# Side-chain substitutions in a nanobody against ribulose-phosphate 3-epimerase

The nanobody covered a surface of bacterial ribulose-phosphate 3-epimerase made mostly of loops, with a short stretch of helix. Acidic side chains lay there among aromatic and aliphatic ones. All structures and changes in binding described here were computed, and none was measured.

Target sequence: MSREADRLILSPSTLAADFGNLAAEVRRLEEAGADWIHFDVMDGHFVEAITYGPMVLEAVRPVTSLPFDAHLMVDNPQRHIMAFAKAGAQWITVHLEVAADAAALARQIHEAGCKAGISLNPDTPVRWLEPILPAFDLALVMSVFAGRGGQRFIPASLGRVREVRAMLERAGHDALIAVDGGIDGAIARELWRAGARVIVAGSFVFGHPGGPAAALAELRAAADEPQE

Starting nanobody: QVQLVESGGGLVQAGGSLRLSCAASRRISSLLAMAWFRQAPGKEREFVAKIYVKVGLATYGDSVKGRFTISRDKGKNTVYLQMDSLKPEDTAVYYCAARRRYSPTDSEDRYDYWGQGTQVTVSS

Residues are numbered sequentially along each chain, not by an antibody scheme. Every substitution was in the binder, and each mutant was compared with the reference, the best design up to that point.

## 1. Position 102

After Y to F at position 102, predicted affinity for the target was lower. In CDR3, Y102 had made a backbone-to-backbone hydrogen bond with target F46, packed against F46, N121 and F145, and hydrogen-bonded to D123. The mutant could not be placed reliably on the target. Phenylalanine lacks only the hydroxyl, which suggested that the bond to D123 mattered.

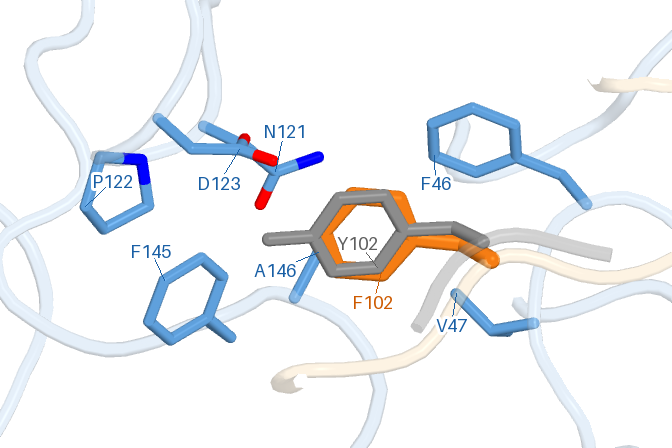
Y to F at position 102 near target F46, N121, D123 and F145, with the old side chain gray, the new one orange and target residues blue. Dashes in these pictures mark polar contacts in a single prediction; the text goes by what most predictions agree on, which may be fewer bonds.

## 2. Position 59

With T to L at position 59, predicted affinity rose. Both residues packed against target P125 from CDR2, but the larger, nonpolar leucine probably suited the proline ring better. Although binder L57 lost its contact with target L96, this mutant became the reference.

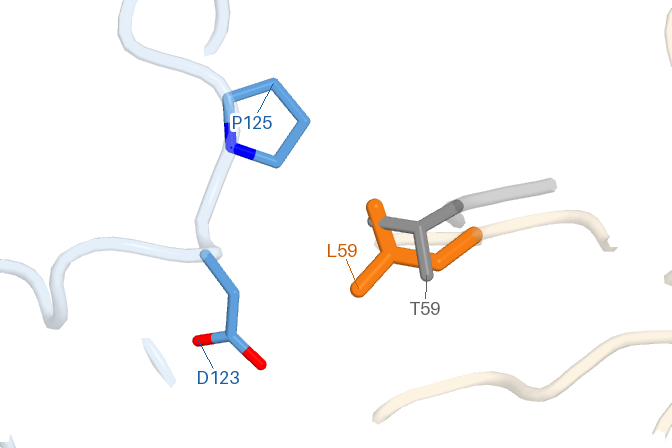
T to L at position 59, with target D123 and P125.

## 3. Positions 56 and 104

The computed verdict on G to Q at position 56 with P to R at position 104 was greatly reduced binding. G56 in CDR2 had grazed target W128, and P104 in CDR3 had rested against F145. No dependable pose emerged. Either replacing a compact, flexible glycine or losing a rigid proline could have been responsible.

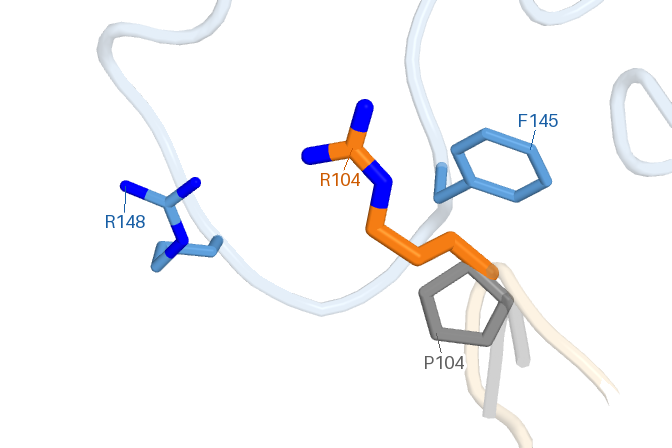
P to R at position 104, with target F145 and R148.

## 4. Positions 100 and 102

Once R to K at position 100 and Y to L at position 102 were in the sequence, expected affinity was much lower. R100 in CDR3 had only brushed target H45, whereas leucine removed both the ring and the hydroxyl of Y102. Losing the tyrosine seemed the likelier cause, though the new pose was too uncertain to interpret.

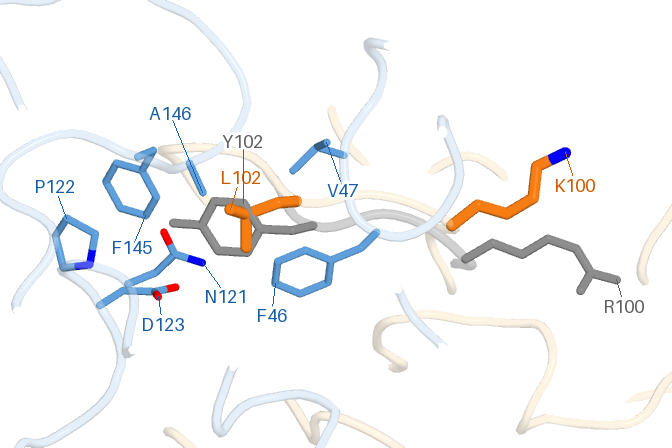
Y to L at position 102 and R to K at position 100, with target F46, N121, D123 and F145.

## 5. Positions 59 and 101

After L to T at position 59 and R to G at position 101, predicted affinity was far lower. The first substitution undid the earlier gain at target P125. The second removed a CDR3 arginine that had hydrogen-bonded to the backbone of target G44 and lain against H45 and E48. Both may have contributed, and no reliable complex was obtained.

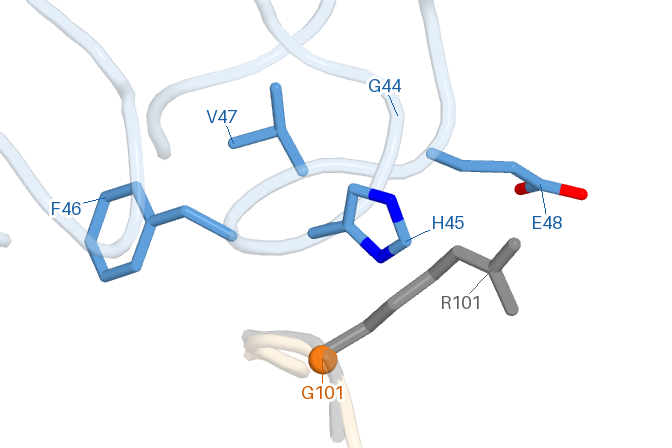
R to G at position 101, with target G44, H45 and E48.

## 6. Positions 54 and 101

For the mutant with K to G at position 54 and R to I at position 101, modelled affinity fell sharply. K54 in CDR2 had hydrogen-bonded to the backbone of target D75 and packed against V98. Neither replacement had a side chain able to donate a hydrogen bond, so the links to D75 and G44 were presumably lost. The pose remained unresolved.

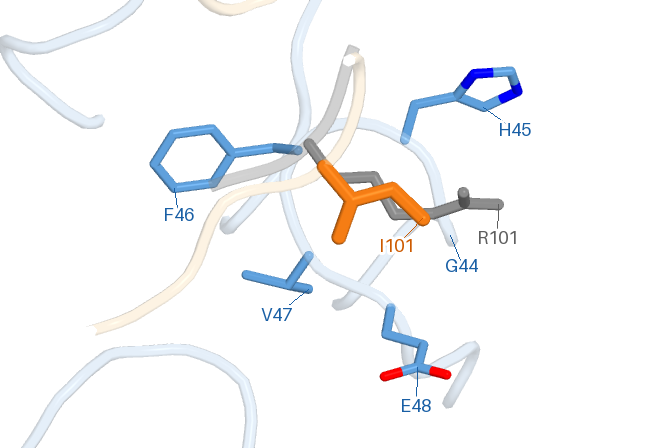
R to I at position 101, with target G44, H45 and E48.

## 7. Positions 55 and 57

The predicted result of V to P at position 55 with L to F at position 57 was improved binding. V55 had touched target E97, V98 and A99, while proline kept only E97. Position 57 exchanged target P125 for L96 and stayed against W128, and binder K54 gained contact with A100. A stiffer CDR2 or better nonpolar packing could have explained the gain, and both substitutions were carried forward.

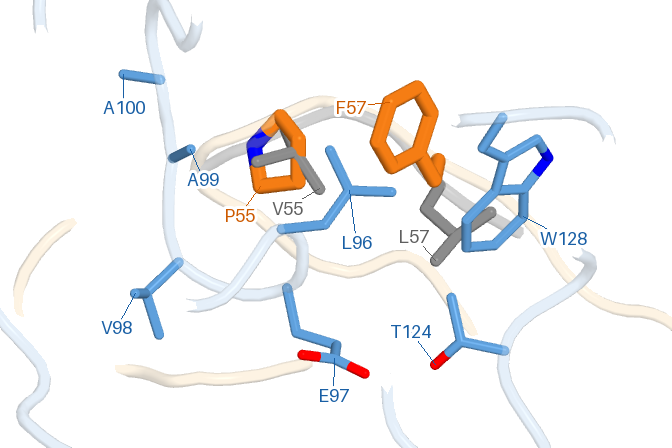
V to P at position 55 and L to F at position 57, with target L96, E97, V98 and W128.

## 8. Positions 32 and 102

Once L to G at position 32 and Y to M at position 102 were introduced, computed affinity was much lower. L32 in CDR1 and Y102 had both packed against target F46. The pair probably stripped cover from that ring, and methionine could not reproduce the hydroxyl bond to D123. No trustworthy pose was found.

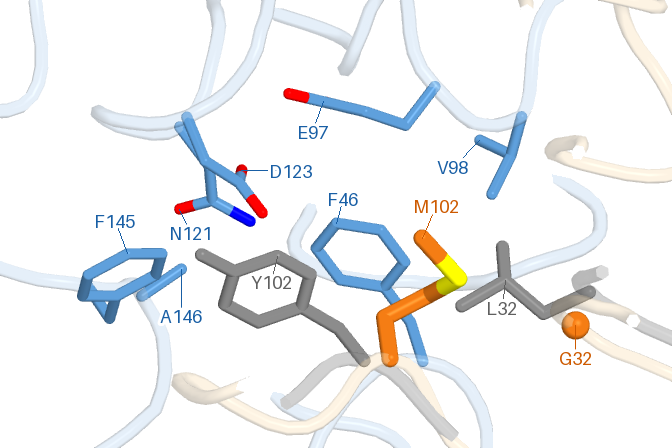
Y to M at position 102 and L to G at position 32, with target F46, N121, D123 and F145.

## 9. Positions 29 and 31

After S to D at position 29 and L to F at position 31, predicted affinity was higher. Neither CDR1 position touched the target consistently before or after, so the contacts did not explain the gain. Both substitutions entered the reference.

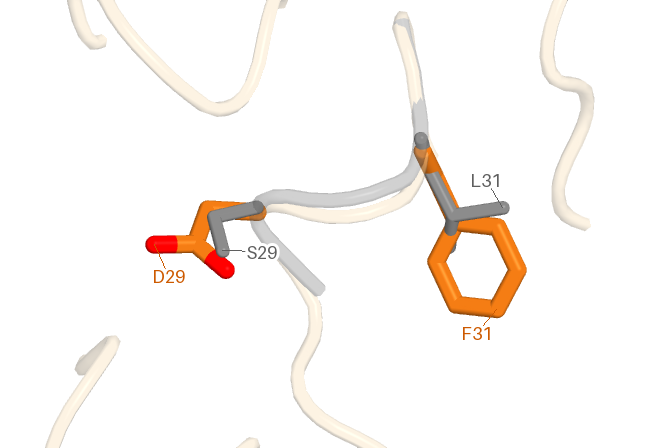
S to D at position 29 and L to F at position 31, with no target residue close enough to be drawn.

## 10. Positions 57 and 102

With F to V at position 57 and Y to G at position 102, expected affinity dropped steeply. Valine retained target W128 but lost L96. Glycine gave up all the tyrosine's contacts and formed a backbone hydrogen bond with target H45 instead. The pose shifted, separating binder L59 from target W128 and binder R101 from target E48. A salt bridge gained between binder K50 and target D123 evidently did not compensate.

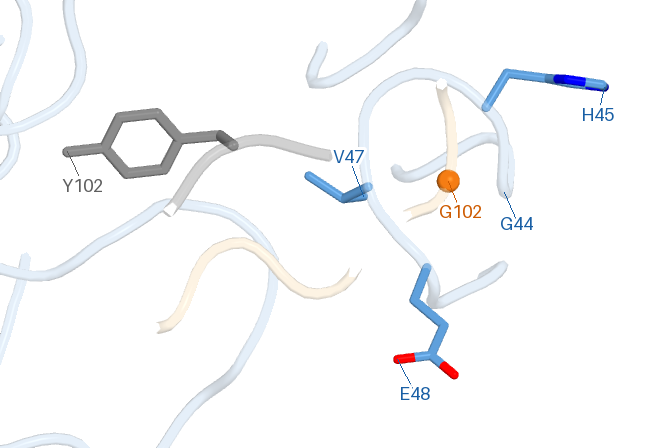
Y to G at position 102, with the old binder laid onto the new pose near target G44, H45, V47 and E48.

## 11. Positions 57 and 100

The computed verdict on F to I at position 57 with R to Q at position 100 was improved binding. Isoleucine kept target L96 and W128 and added T124, perhaps because its branched shape fitted better. R100 had hydrogen-bonded to target H45 in the reference, whereas glutamine only skimmed H45 and F46. Binder K50 gained the salt bridge to target D123, and binder L59 lost contact with W128. The two substitutions were retained, their separate effects unknown.

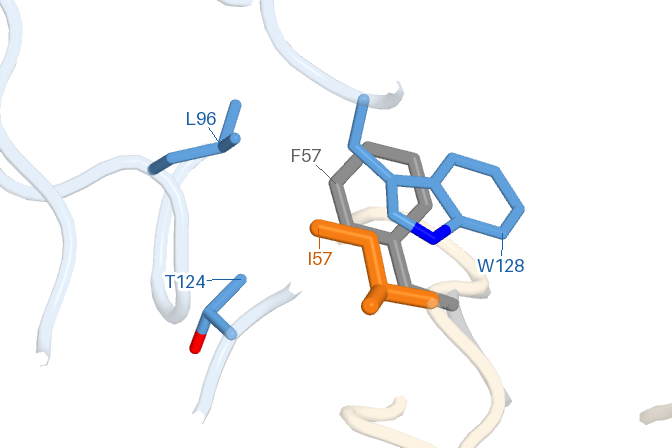
F to I at position 57, with target L96, T124 and W128.

## 12. Position 101

Once R to Y at position 101 was in place, predicted affinity was lower. Tyrosine packed against target H45 and E48 but lost the hydrogen bond to the G44 backbone, and binder Y102 no longer packed against target F46. Ring packing apparently could not replace a long, positively charged donor beside the acidic E48.

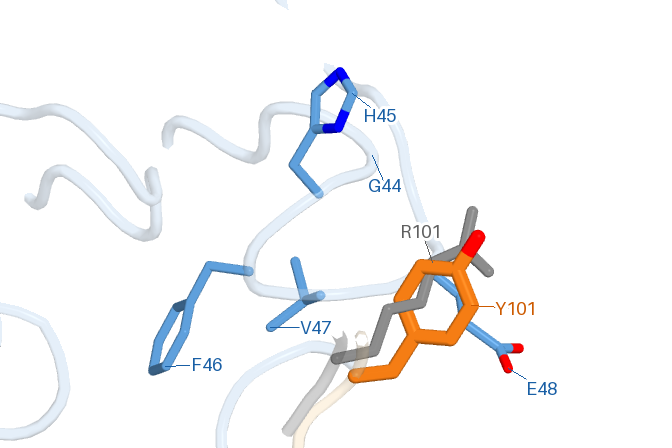
R to Y at position 101, with target G44, H45, F46 and E48.

## 13. Positions 56 and 59

After G to D at position 56 and L to I at position 59, modelled affinity was far lower. Position 56 still grazed target W128 and position 59 still met P125, so the contacts offered no explanation. CDR2 may have needed a backbone conformation favored by glycine, although the isoleucine could not be excluded as a cause.

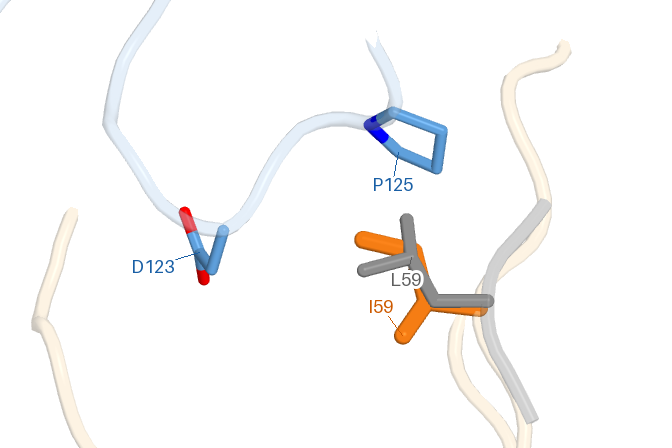
L to I at position 59, with target D123 and P125.

## 14. Positions 52 and 103

For the mutant with Y to L at position 52 and S to R at position 103, predicted affinity fell. In CDR2, leucine packed against target E97 as tyrosine had. In CDR3, serine had scarcely reached target D123, while arginine formed a salt bridge with E48. Binder R101 gained contacts with target H45 and F46, including a hydrogen bond to the H45 backbone, but binder I57 lost T124 and binder P104 lost F145. Those losses, or the smaller side chain at position 52, may have outweighed the gains.

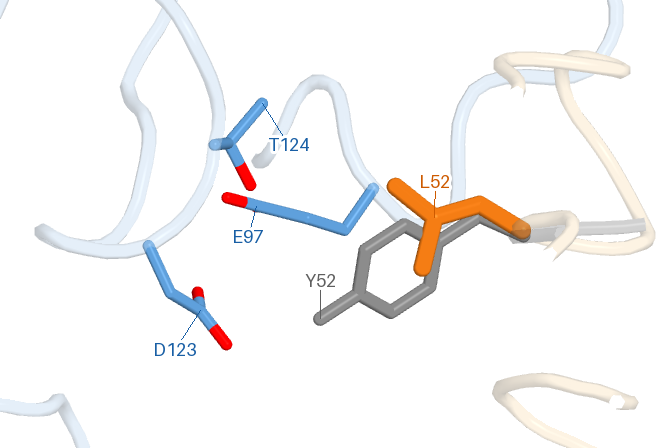
Y to L at position 52, with target E97, D123 and T124.

## 15. Positions 56 and 101

The predicted result of G to D at position 56 with R to H at position 101 was greatly reduced binding. Aspartate again made only slight contact with target W128. Histidine, like tyrosine before it, lay against target H45 and E48 without the bond to G44. The loss exceeded that with tyrosine alone, consistent with an added cost at position 56.

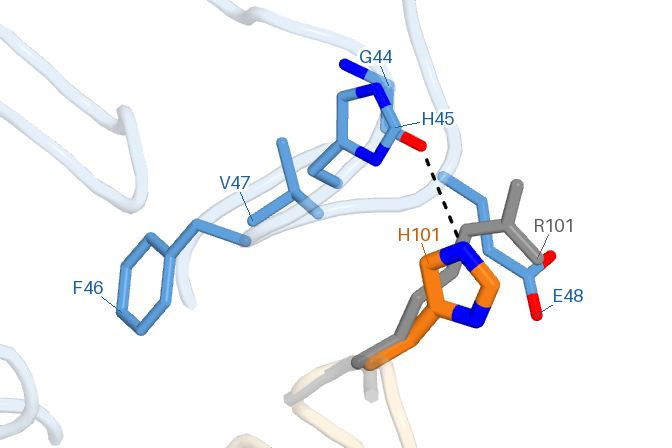
R to H at position 101, with target G44, H45 and E48.

## 16. Positions 54 and 56

Once K to L at position 54 and G to N at position 56 were present, expected affinity was much lower. K54 had packed against target V98 and A100 and bonded to the D75 backbone, a bond the leucine side chain could not supply. Replacing the glycine near target W128 may also have hurt. The mutant had no reliable pose.

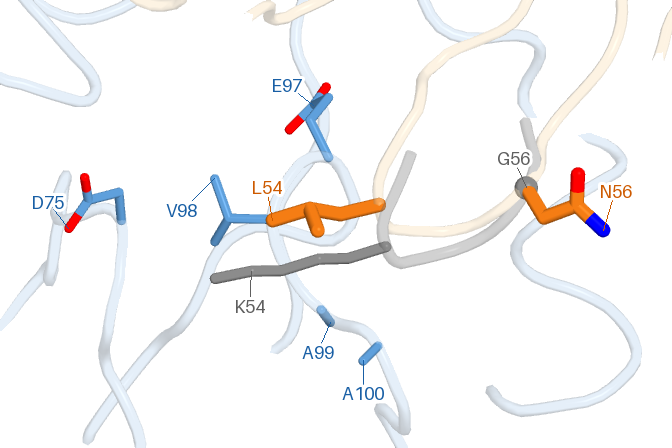
K to L at position 54 and G to N at position 56, with target D75, V98 and A100.

## The best design and what the target favored

Mutant 11 was the best design, with a confidently modelled interface and far stronger predicted binding than the start. It carried D29, F31, P55, I57, L59 and Q100.

Final nanobody: QVQLVESGGGLVQAGGSLRLSCAASRRIDSFLAMAWFRQAPGKEREFVAKIYVKPGIALYGDSVKGRFTISRDKGKNTVYLQMDSLKPEDTAVYYCAARQRYSPTDSEDRYDYWGQGTQVTVSS

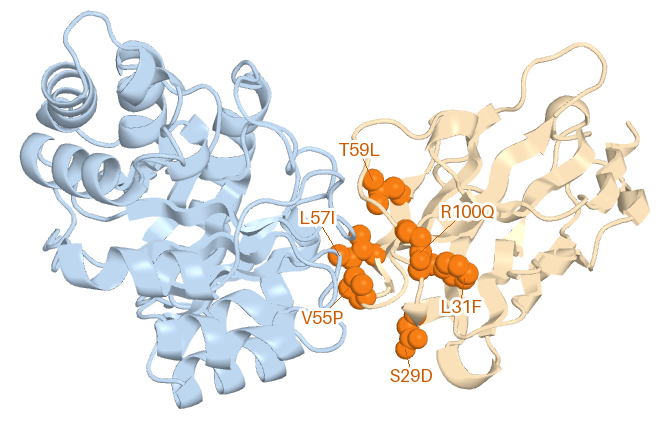
The final complex, with the target pale blue, the binder pale orange and side chains that differ from the start as orange spheres.

The predictions favored keeping the CDR3 pair R101 and Y102, each of which fared worse when replaced alone. Position 101 appeared to need a long, positive donor reaching target G44 beside E48. Position 102 appeared to need a ring against target F46 and F145 with a hydroxyl for D123.

In CDR2, they favored nonpolar side chains on the target patch formed by L96, T124, P125 and W128: leucine at position 59 and, on evidence from paired substitutions, isoleucine at 57 and proline at 55. Binder K50 at target D123, Y52 at E97, K54 at D75, L32 at F46 and P104 at F145 completed the interface, though none was tested alone.

The predictions argued against replacing G56, since every mutant that did so fared far worse, albeit always with a second substitution. They also disfavored giving up the side-chain hydrogen bonds to the target backbone, or adding a salt bridge at the expense of existing packing.